The binder covers a patch on a uracil-DNA glycosylase-like domain-containing protein from Gammaproteobacteria. This surface is built mainly from helices and adjoining loops, and it mixes hydrophobic side chains with charged residues and exposed backbone groups.

Target sequence: MNVLDEIRQCRICHDSLPLGANPTIQGNNNARILIAGQAPSKNVHLTNKPFNDASGVRLRSWLNVDEESFYNPNIFAIVPMAFCYPGKGKSGDLAPPSICAQTWREELLNYFNQIELTIVIGQYAQHYHFTNFISVTEQTKQWEILLPKMIALPHPSPRNRHWLQKNTWFERDVIPTLQTTTHKIITKIK

The binder is a nanobody of 118 residues that meets the target with its three variable loops, CDR1, CDR2 and CDR3, and part of its framework.

Starting sequence: QVQLVESGGGLVQAGGSLRLSCAASGSGGRSANMGWYRQAPGKQRDFLAVIWDGGDTKYADSVKGRFTISRDNAKNTAYLQMNSLKVEDTAVYYCAAAAVGFTIDIYWGQGTQVTVSS

Residues are numbered sequentially along each chain, not by an antibody scheme. All structures and binding outcomes here are computed, and none has been measured. Each design makes one substitution in the incumbent, the best binder so far, which at first is the starting sequence.

## Design 1: F to H at position 102

In CDR3, F102 rests against target L109 and N110, and its backbone hydrogen-bonds to target H129. Could histidine cost the binder some of its grip?

Result: No, the predicted grip stays about the same, and the incumbent stands. Histidine keeps the L109 contact and the backbone bond, and now hydrogen-bonds to N110. The polar interaction may offset the loss of a more hydrophobic ring.

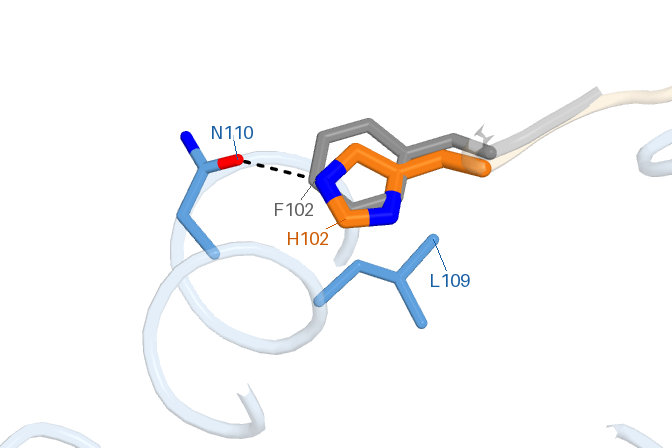
F to H at position 102, with the old side chain in gray, the new one in orange, and target L109 and N110 in blue. The close-ups each come from a single predicted structure, whose polar contacts are dashed; only those that persist from model to model count as bonds in the text.

## Design 2: V to Y at position 50

V50 in CDR2 lies against target I145. Does tyrosine strengthen or weaken the complex?

Result: It greatly weakens the modeled complex, so valine stays. No reliable pose emerges from which to read new contacts. A plausible explanation is that the large ring cannot fit where valine meets I145.

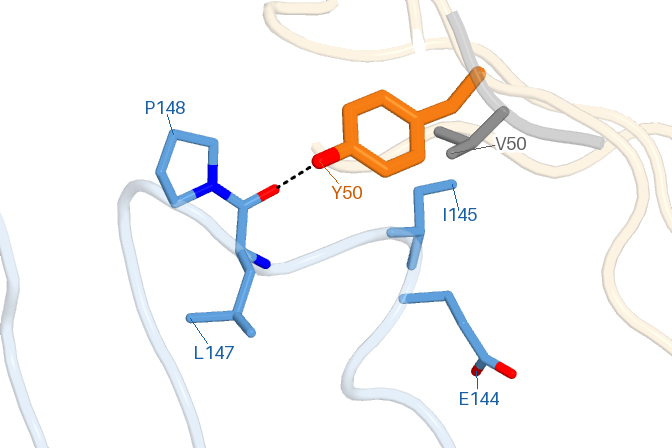
V to Y at position 50, shown with target E144, I145, L147 and P148.

## Design 3: A to R at position 98

A98 in CDR3 also touches target I145. Does the arginine variant bind more tightly than the incumbent?

Result: No, predicted binding is far weaker, and alanine is retained. The binder cannot be placed on the target with confidence. A long, charged side chain probably suits neither the available space nor the nonpolar surface of I145.

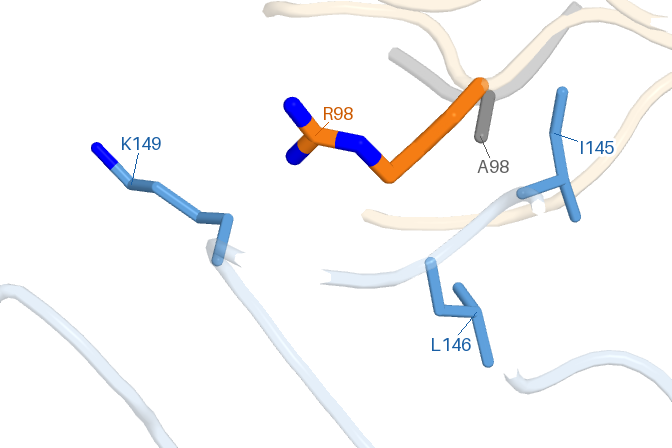
A to R at position 98, shown with target I145, L146 and K149.

## Design 4: I to T at position 104

I104 in CDR3 forms backbone-to-backbone hydrogen bonds with target H129 and T131, and sits against target F130, L146 and M150. Should the threonine variant bind worse than the incumbent?

Result: No, it is predicted to bind far better and becomes the incumbent. Threonine keeps the backbone bonds and the F130 and M150 contacts but gives up L146. Binder V100 now reaches target L146, and binder K58 meets target W143. The smaller side chain, still branched near the backbone, may preserve the loop's shape while letting the binder settle more closely.

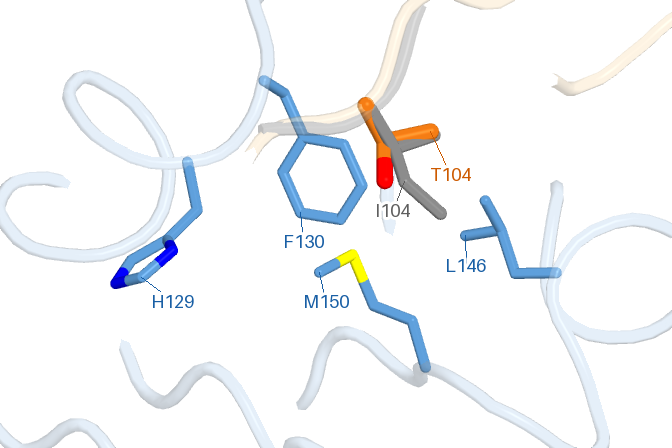
I to T at position 104, shown with target H129, F130, L146 and M150.

## Design 5: G to D at position 101

G101 in CDR3 only grazes target M150. How would aspartate change the binder's engagement with the target?

Result: It leaves computed engagement essentially unchanged, and glycine stays. Aspartate also just brushes M150, while binder A98 loses its contact with target I145. The new charge seems to have little to interact with here.

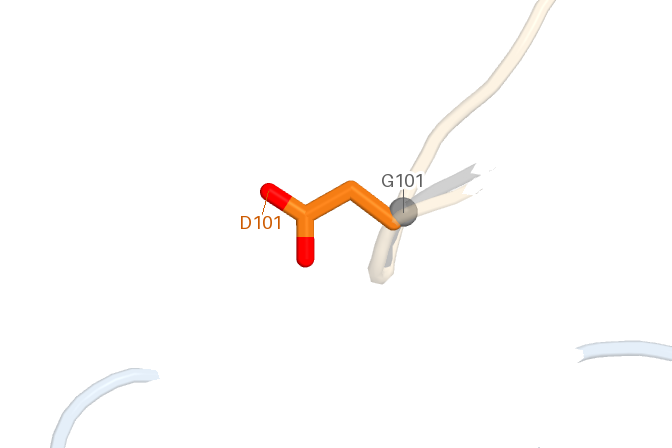
G to D at position 101, with no target residue near enough to be drawn.

## Design 6: T to H at position 103

T103 in CDR3 leans on target H129. The bar is a binder at least as good as the incumbent. Does the histidine variant clear it?

Result: Yes, its predicted binding surpasses the bar, and the new incumbent carries both H103 and T104. In place of H129, the ring lies against target E106 and Y128 and hydrogen-bonds to E106. Binder F102 also gains target L34. Histidine probably helps by offering both a flat packing surface and a hydrogen-bond donor that reaches the carboxylate.

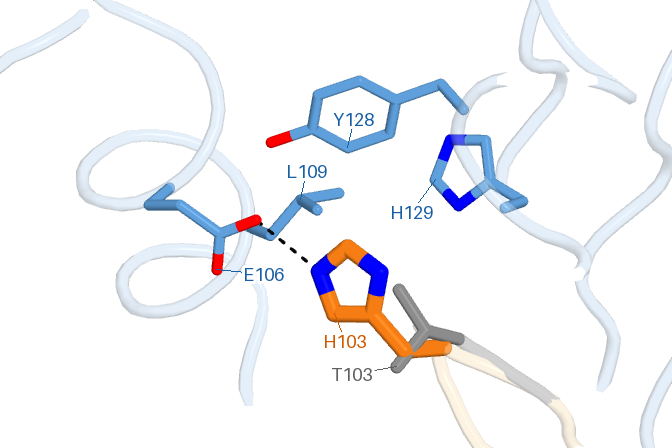
T to H at position 103, shown with target E106, L109, Y128 and H129.

## Design 7: W to Y at position 52

W52 in CDR2 hydrogen-bonds to the backbone of target E144 and L147 and rests on L147. Could tyrosine loosen the binder's grip?

Result: No, the modeled grip is much as before, and tryptophan remains. Tyrosine keeps the E144 bond and trades L147 for target P148. Binder N33 loses its packing against target I145 and its bond to L147, and binder K58 leaves target E144. Another aromatic donor appears adequate, though the contacts do not explain why these losses cost so little.

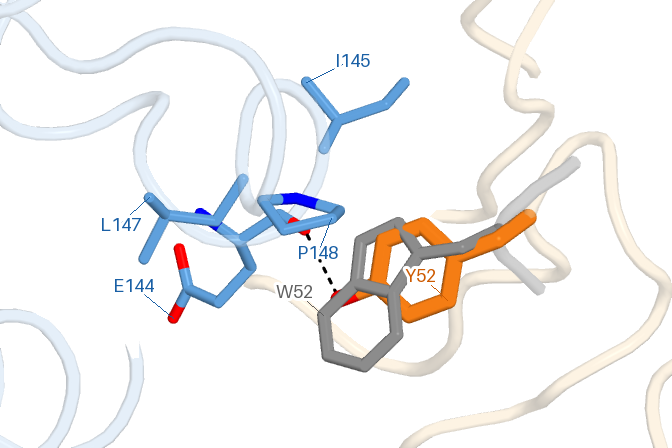
W to Y at position 52, shown with target E144, I145, L147 and P148.

## Design 8: A to G at position 98

The methyl group of A98 in CDR3 meets target I145. Does glycine, which lacks that group, strengthen or weaken the complex?

Result: It weakens the predicted complex, so alanine is kept. Glycine hardly reaches I145. Binder V100 loses target L146 and binder F102 loses target L34 and I115, although CDR3 gains contacts with target N110, Y128 and T131. Taken with the arginine result, this suggests a small nonpolar space that a methyl fills well. Glycine may also make the loop more flexible.

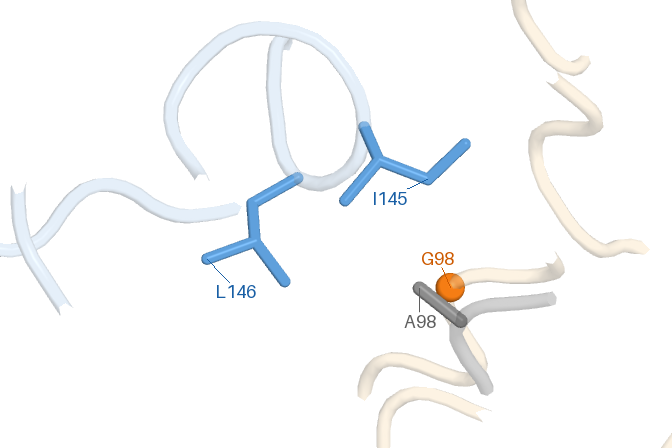
A to G at position 98, shown with target I145 and L146.

## Design 9: V to I at position 100

V100 in CDR3 nestles against target L146, K149 and M150. Does the isoleucine variant bind more tightly than the incumbent?

Result: No, computed binding is essentially unchanged, and valine stays. Isoleucine touches the same residues, while contacts shift at binder K58, F102 and H103. The site seems to accept the extra carbon without benefiting from it.

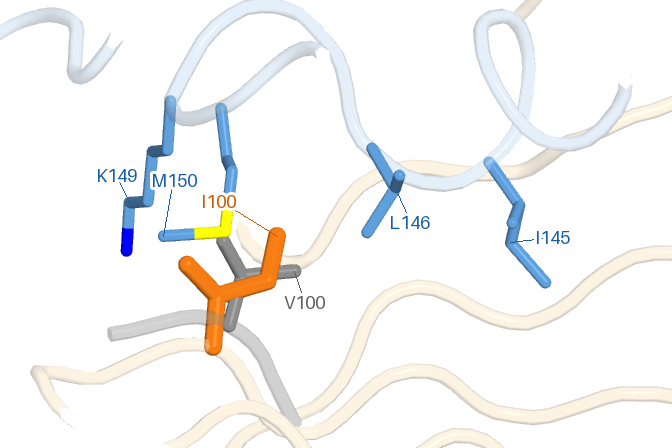
V to I at position 100, shown with target I145, L146, K149 and M150.

## Design 10: G to A at position 29

G29 in CDR1 makes no lasting contact with the target. Should we expect the alanine variant to bind worse than the incumbent?

Result: No, it is expected to bind about as well, and the incumbent holds. Alanine likewise finds no consistent partner, which probably explains the outcome. New contacts from binder H103 to the target Y128 backbone and from binder D105 to target T131 bring no evident benefit.

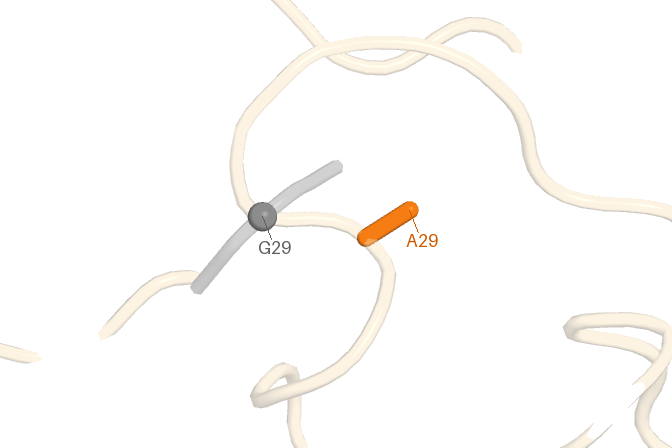
G to A at position 29, with the old binder overlaid on the new pose and no target residue close enough to draw.

## Design 11: H to D at position 103

H103 in CDR3 hydrogen-bonds to target E106 and lies against both it and target Y128. How would aspartate change engagement?

Result: It sharply weakens predicted engagement, so histidine stays. Aspartate merely skims target Y128 and H129, and the E106 interaction is gone. Binder F102 loses target L34 and I115, and framework residue Q44 loses its bond to target K141. The short side chain probably cannot replace the ring, and its negative charge may also repel E106.

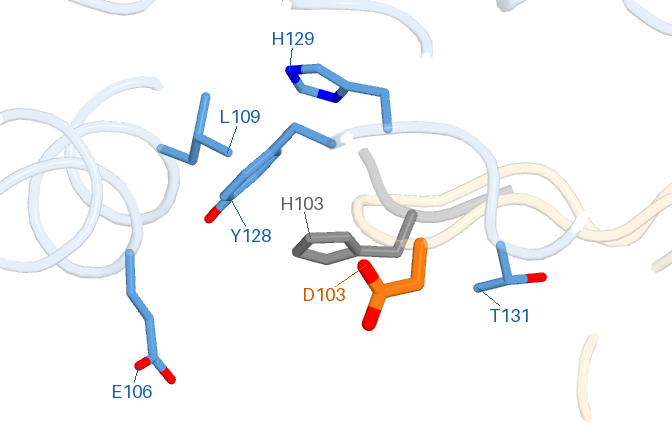
H to D at position 103, shown with target E106, L109, Y128, H129 and T131.

## Design 12: H to N at position 103

Here neutral asparagine replaces the same histidine, which engages target E106 and Y128. Is this variant at least as good as the incumbent?

Result: No, its predicted binding falls far short, and histidine is retained. Asparagine makes only glancing contact with target Y128 and H129 and no bond to E106. Binder F102 loses target L34, and binder K58 loses target E144. Charge repulsion cannot explain this loss, so histidine's reach and ring are probably what both replacements lack.

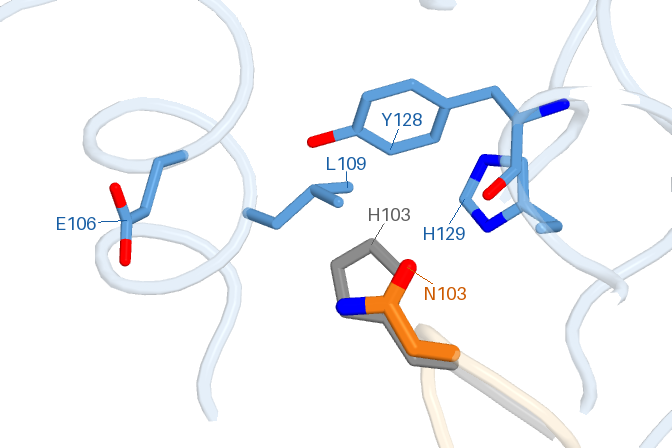
H to N at position 103, shown with target E106, L109, Y128 and H129.

## Design 13: K to Q at position 58

K58 in CDR2 lies along target W143 and E144. Could glutamine cost the binder some of its hold?

Result: No, the predicted hold is about the same, and lysine stays. Glutamine has no persistent target contact, while binder H103 gains a bond to the target Y128 backbone. The lysine's contacts appear dispensable, even beside an acidic residue.

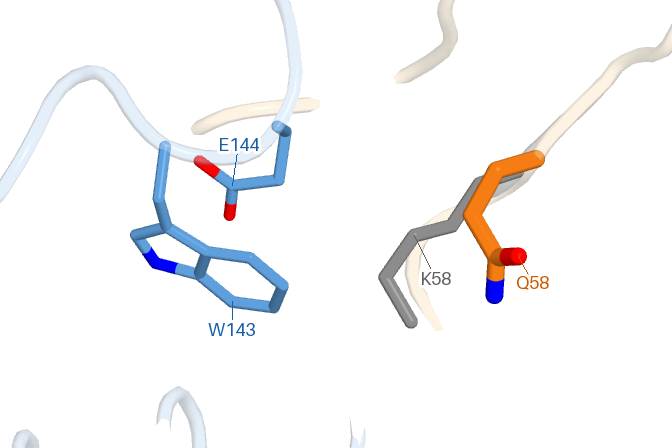
K to Q at position 58, shown with target W143 and E144.

## Design 14: I to K at position 106

Binder I106, in CDR3, touches target Q142 and L146. Does lysine strengthen or weaken the complex?

Result: It is predicted to do neither, so isoleucine remains. Lysine hydrogen-bonds to target Q139 and Q142, and binder T104 loses target M150. Bonds to the glutamines may compensate for the lost hydrophobic packing.

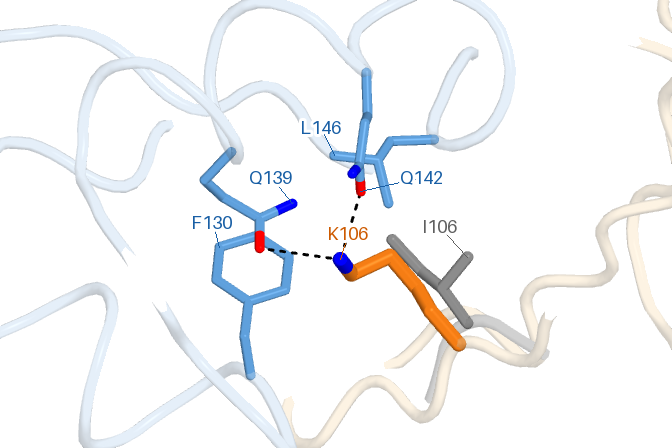
I to K at position 106, shown with target F130, Q139, Q142 and L146.

## Design 15: N to I at position 33

N33 in CDR1 hydrogen-bonds to the backbone of target I145 and L147 and also presses against I145. Does the isoleucine variant bind more tightly than the incumbent?

Result: No, modeled binding is much weaker, and asparagine is kept. Isoleucine still touches I145, but its side chain cannot hydrogen-bond. Despite some new contacts elsewhere, binder Q44 and W52 lose their bonds to target K141 and E144, respectively, and binder V100 loses target L146. The amide probably helps position the binder by satisfying backbone groups that a hydrocarbon leaves unpaired.

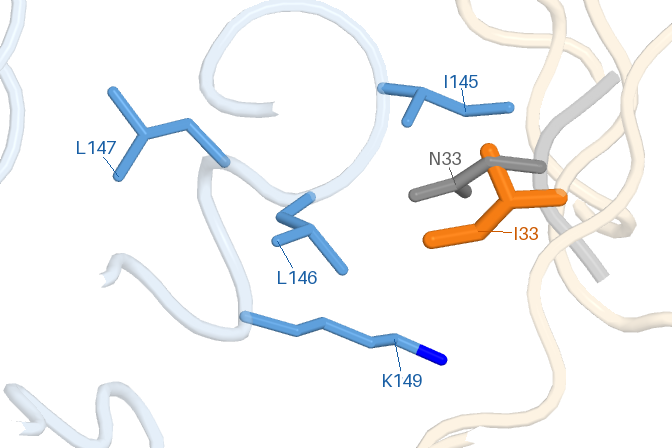
N to I at position 33, shown with target I145, L146, L147 and K149.

## Design 16: D to Y at position 105

D105 in CDR3 hydrogen-bonds to target T131. Should the tyrosine variant bind worse than the incumbent?

Result: No, its predicted binding is about the same, and aspartate stays. Tyrosine gives up the bond and lies against target T131 and N132, apparently an even exchange.

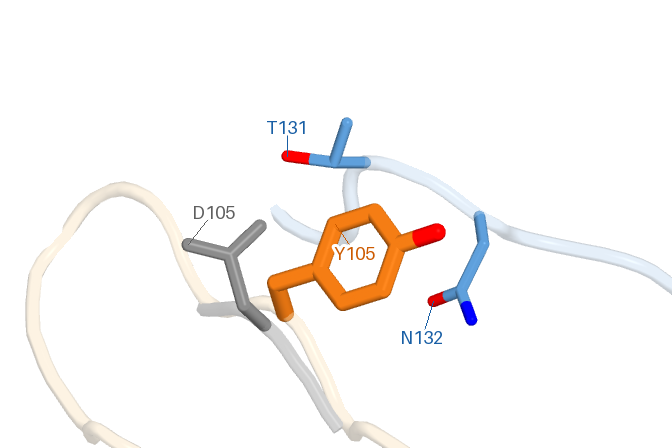
D to Y at position 105, shown with target T131 and N132.

## What the predictions favor

The best overall is design 6, which combines I to T at position 104 with T to H at position 103. It is predicted to bind far better than the starting nanobody, and its interface is modeled with confidence.

Final sequence: QVQLVESGGGLVQAGGSLRLSCAASGSGGRSANMGWYRQAPGKQRDFLAVIWDGGDTKYADSVKGRFTISRDNAKNTAYLQMNSLKVEDTAVYYCAAAAVGFHTDIYWGQGTQVTVSS

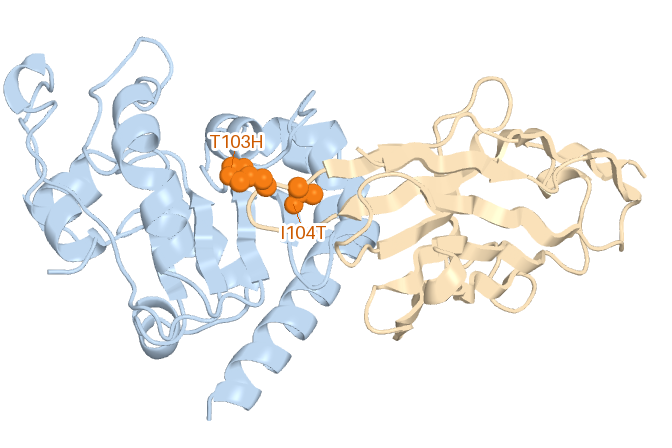
The whole final complex, with the target in pale blue, the binder in pale orange, and the side chains that differ from the start as orange spheres.

The predictions favor a CDR3 whose backbone pairs with target H129 and T131, with compact threonine preferred to isoleucine at position 104. Beside it, histidine at 103 reaches target E106 and Y128. Binder V100 and F102 cover nearby hydrophobic surface, and accept isoleucine and histidine, respectively.

Around target I145, the predictions favor small nonpolar binder residues, valine at 50 and alanine at 98. The neighboring target backbone is best met by asparagine at binder position 33 and an aromatic hydrogen-bond donor at 52. Binder D53 forms a salt bridge with target K149, though no design tests its value. Binder positions 29, 58, 101, 105 and 106 each tolerate the one alternative tried.

The substitutions to avoid, by these predictions, are bulky tyrosine at 50, arginine or glycine at 98, nonpolar isoleucine at 33, and short aspartate or asparagine in place of the ring at 103.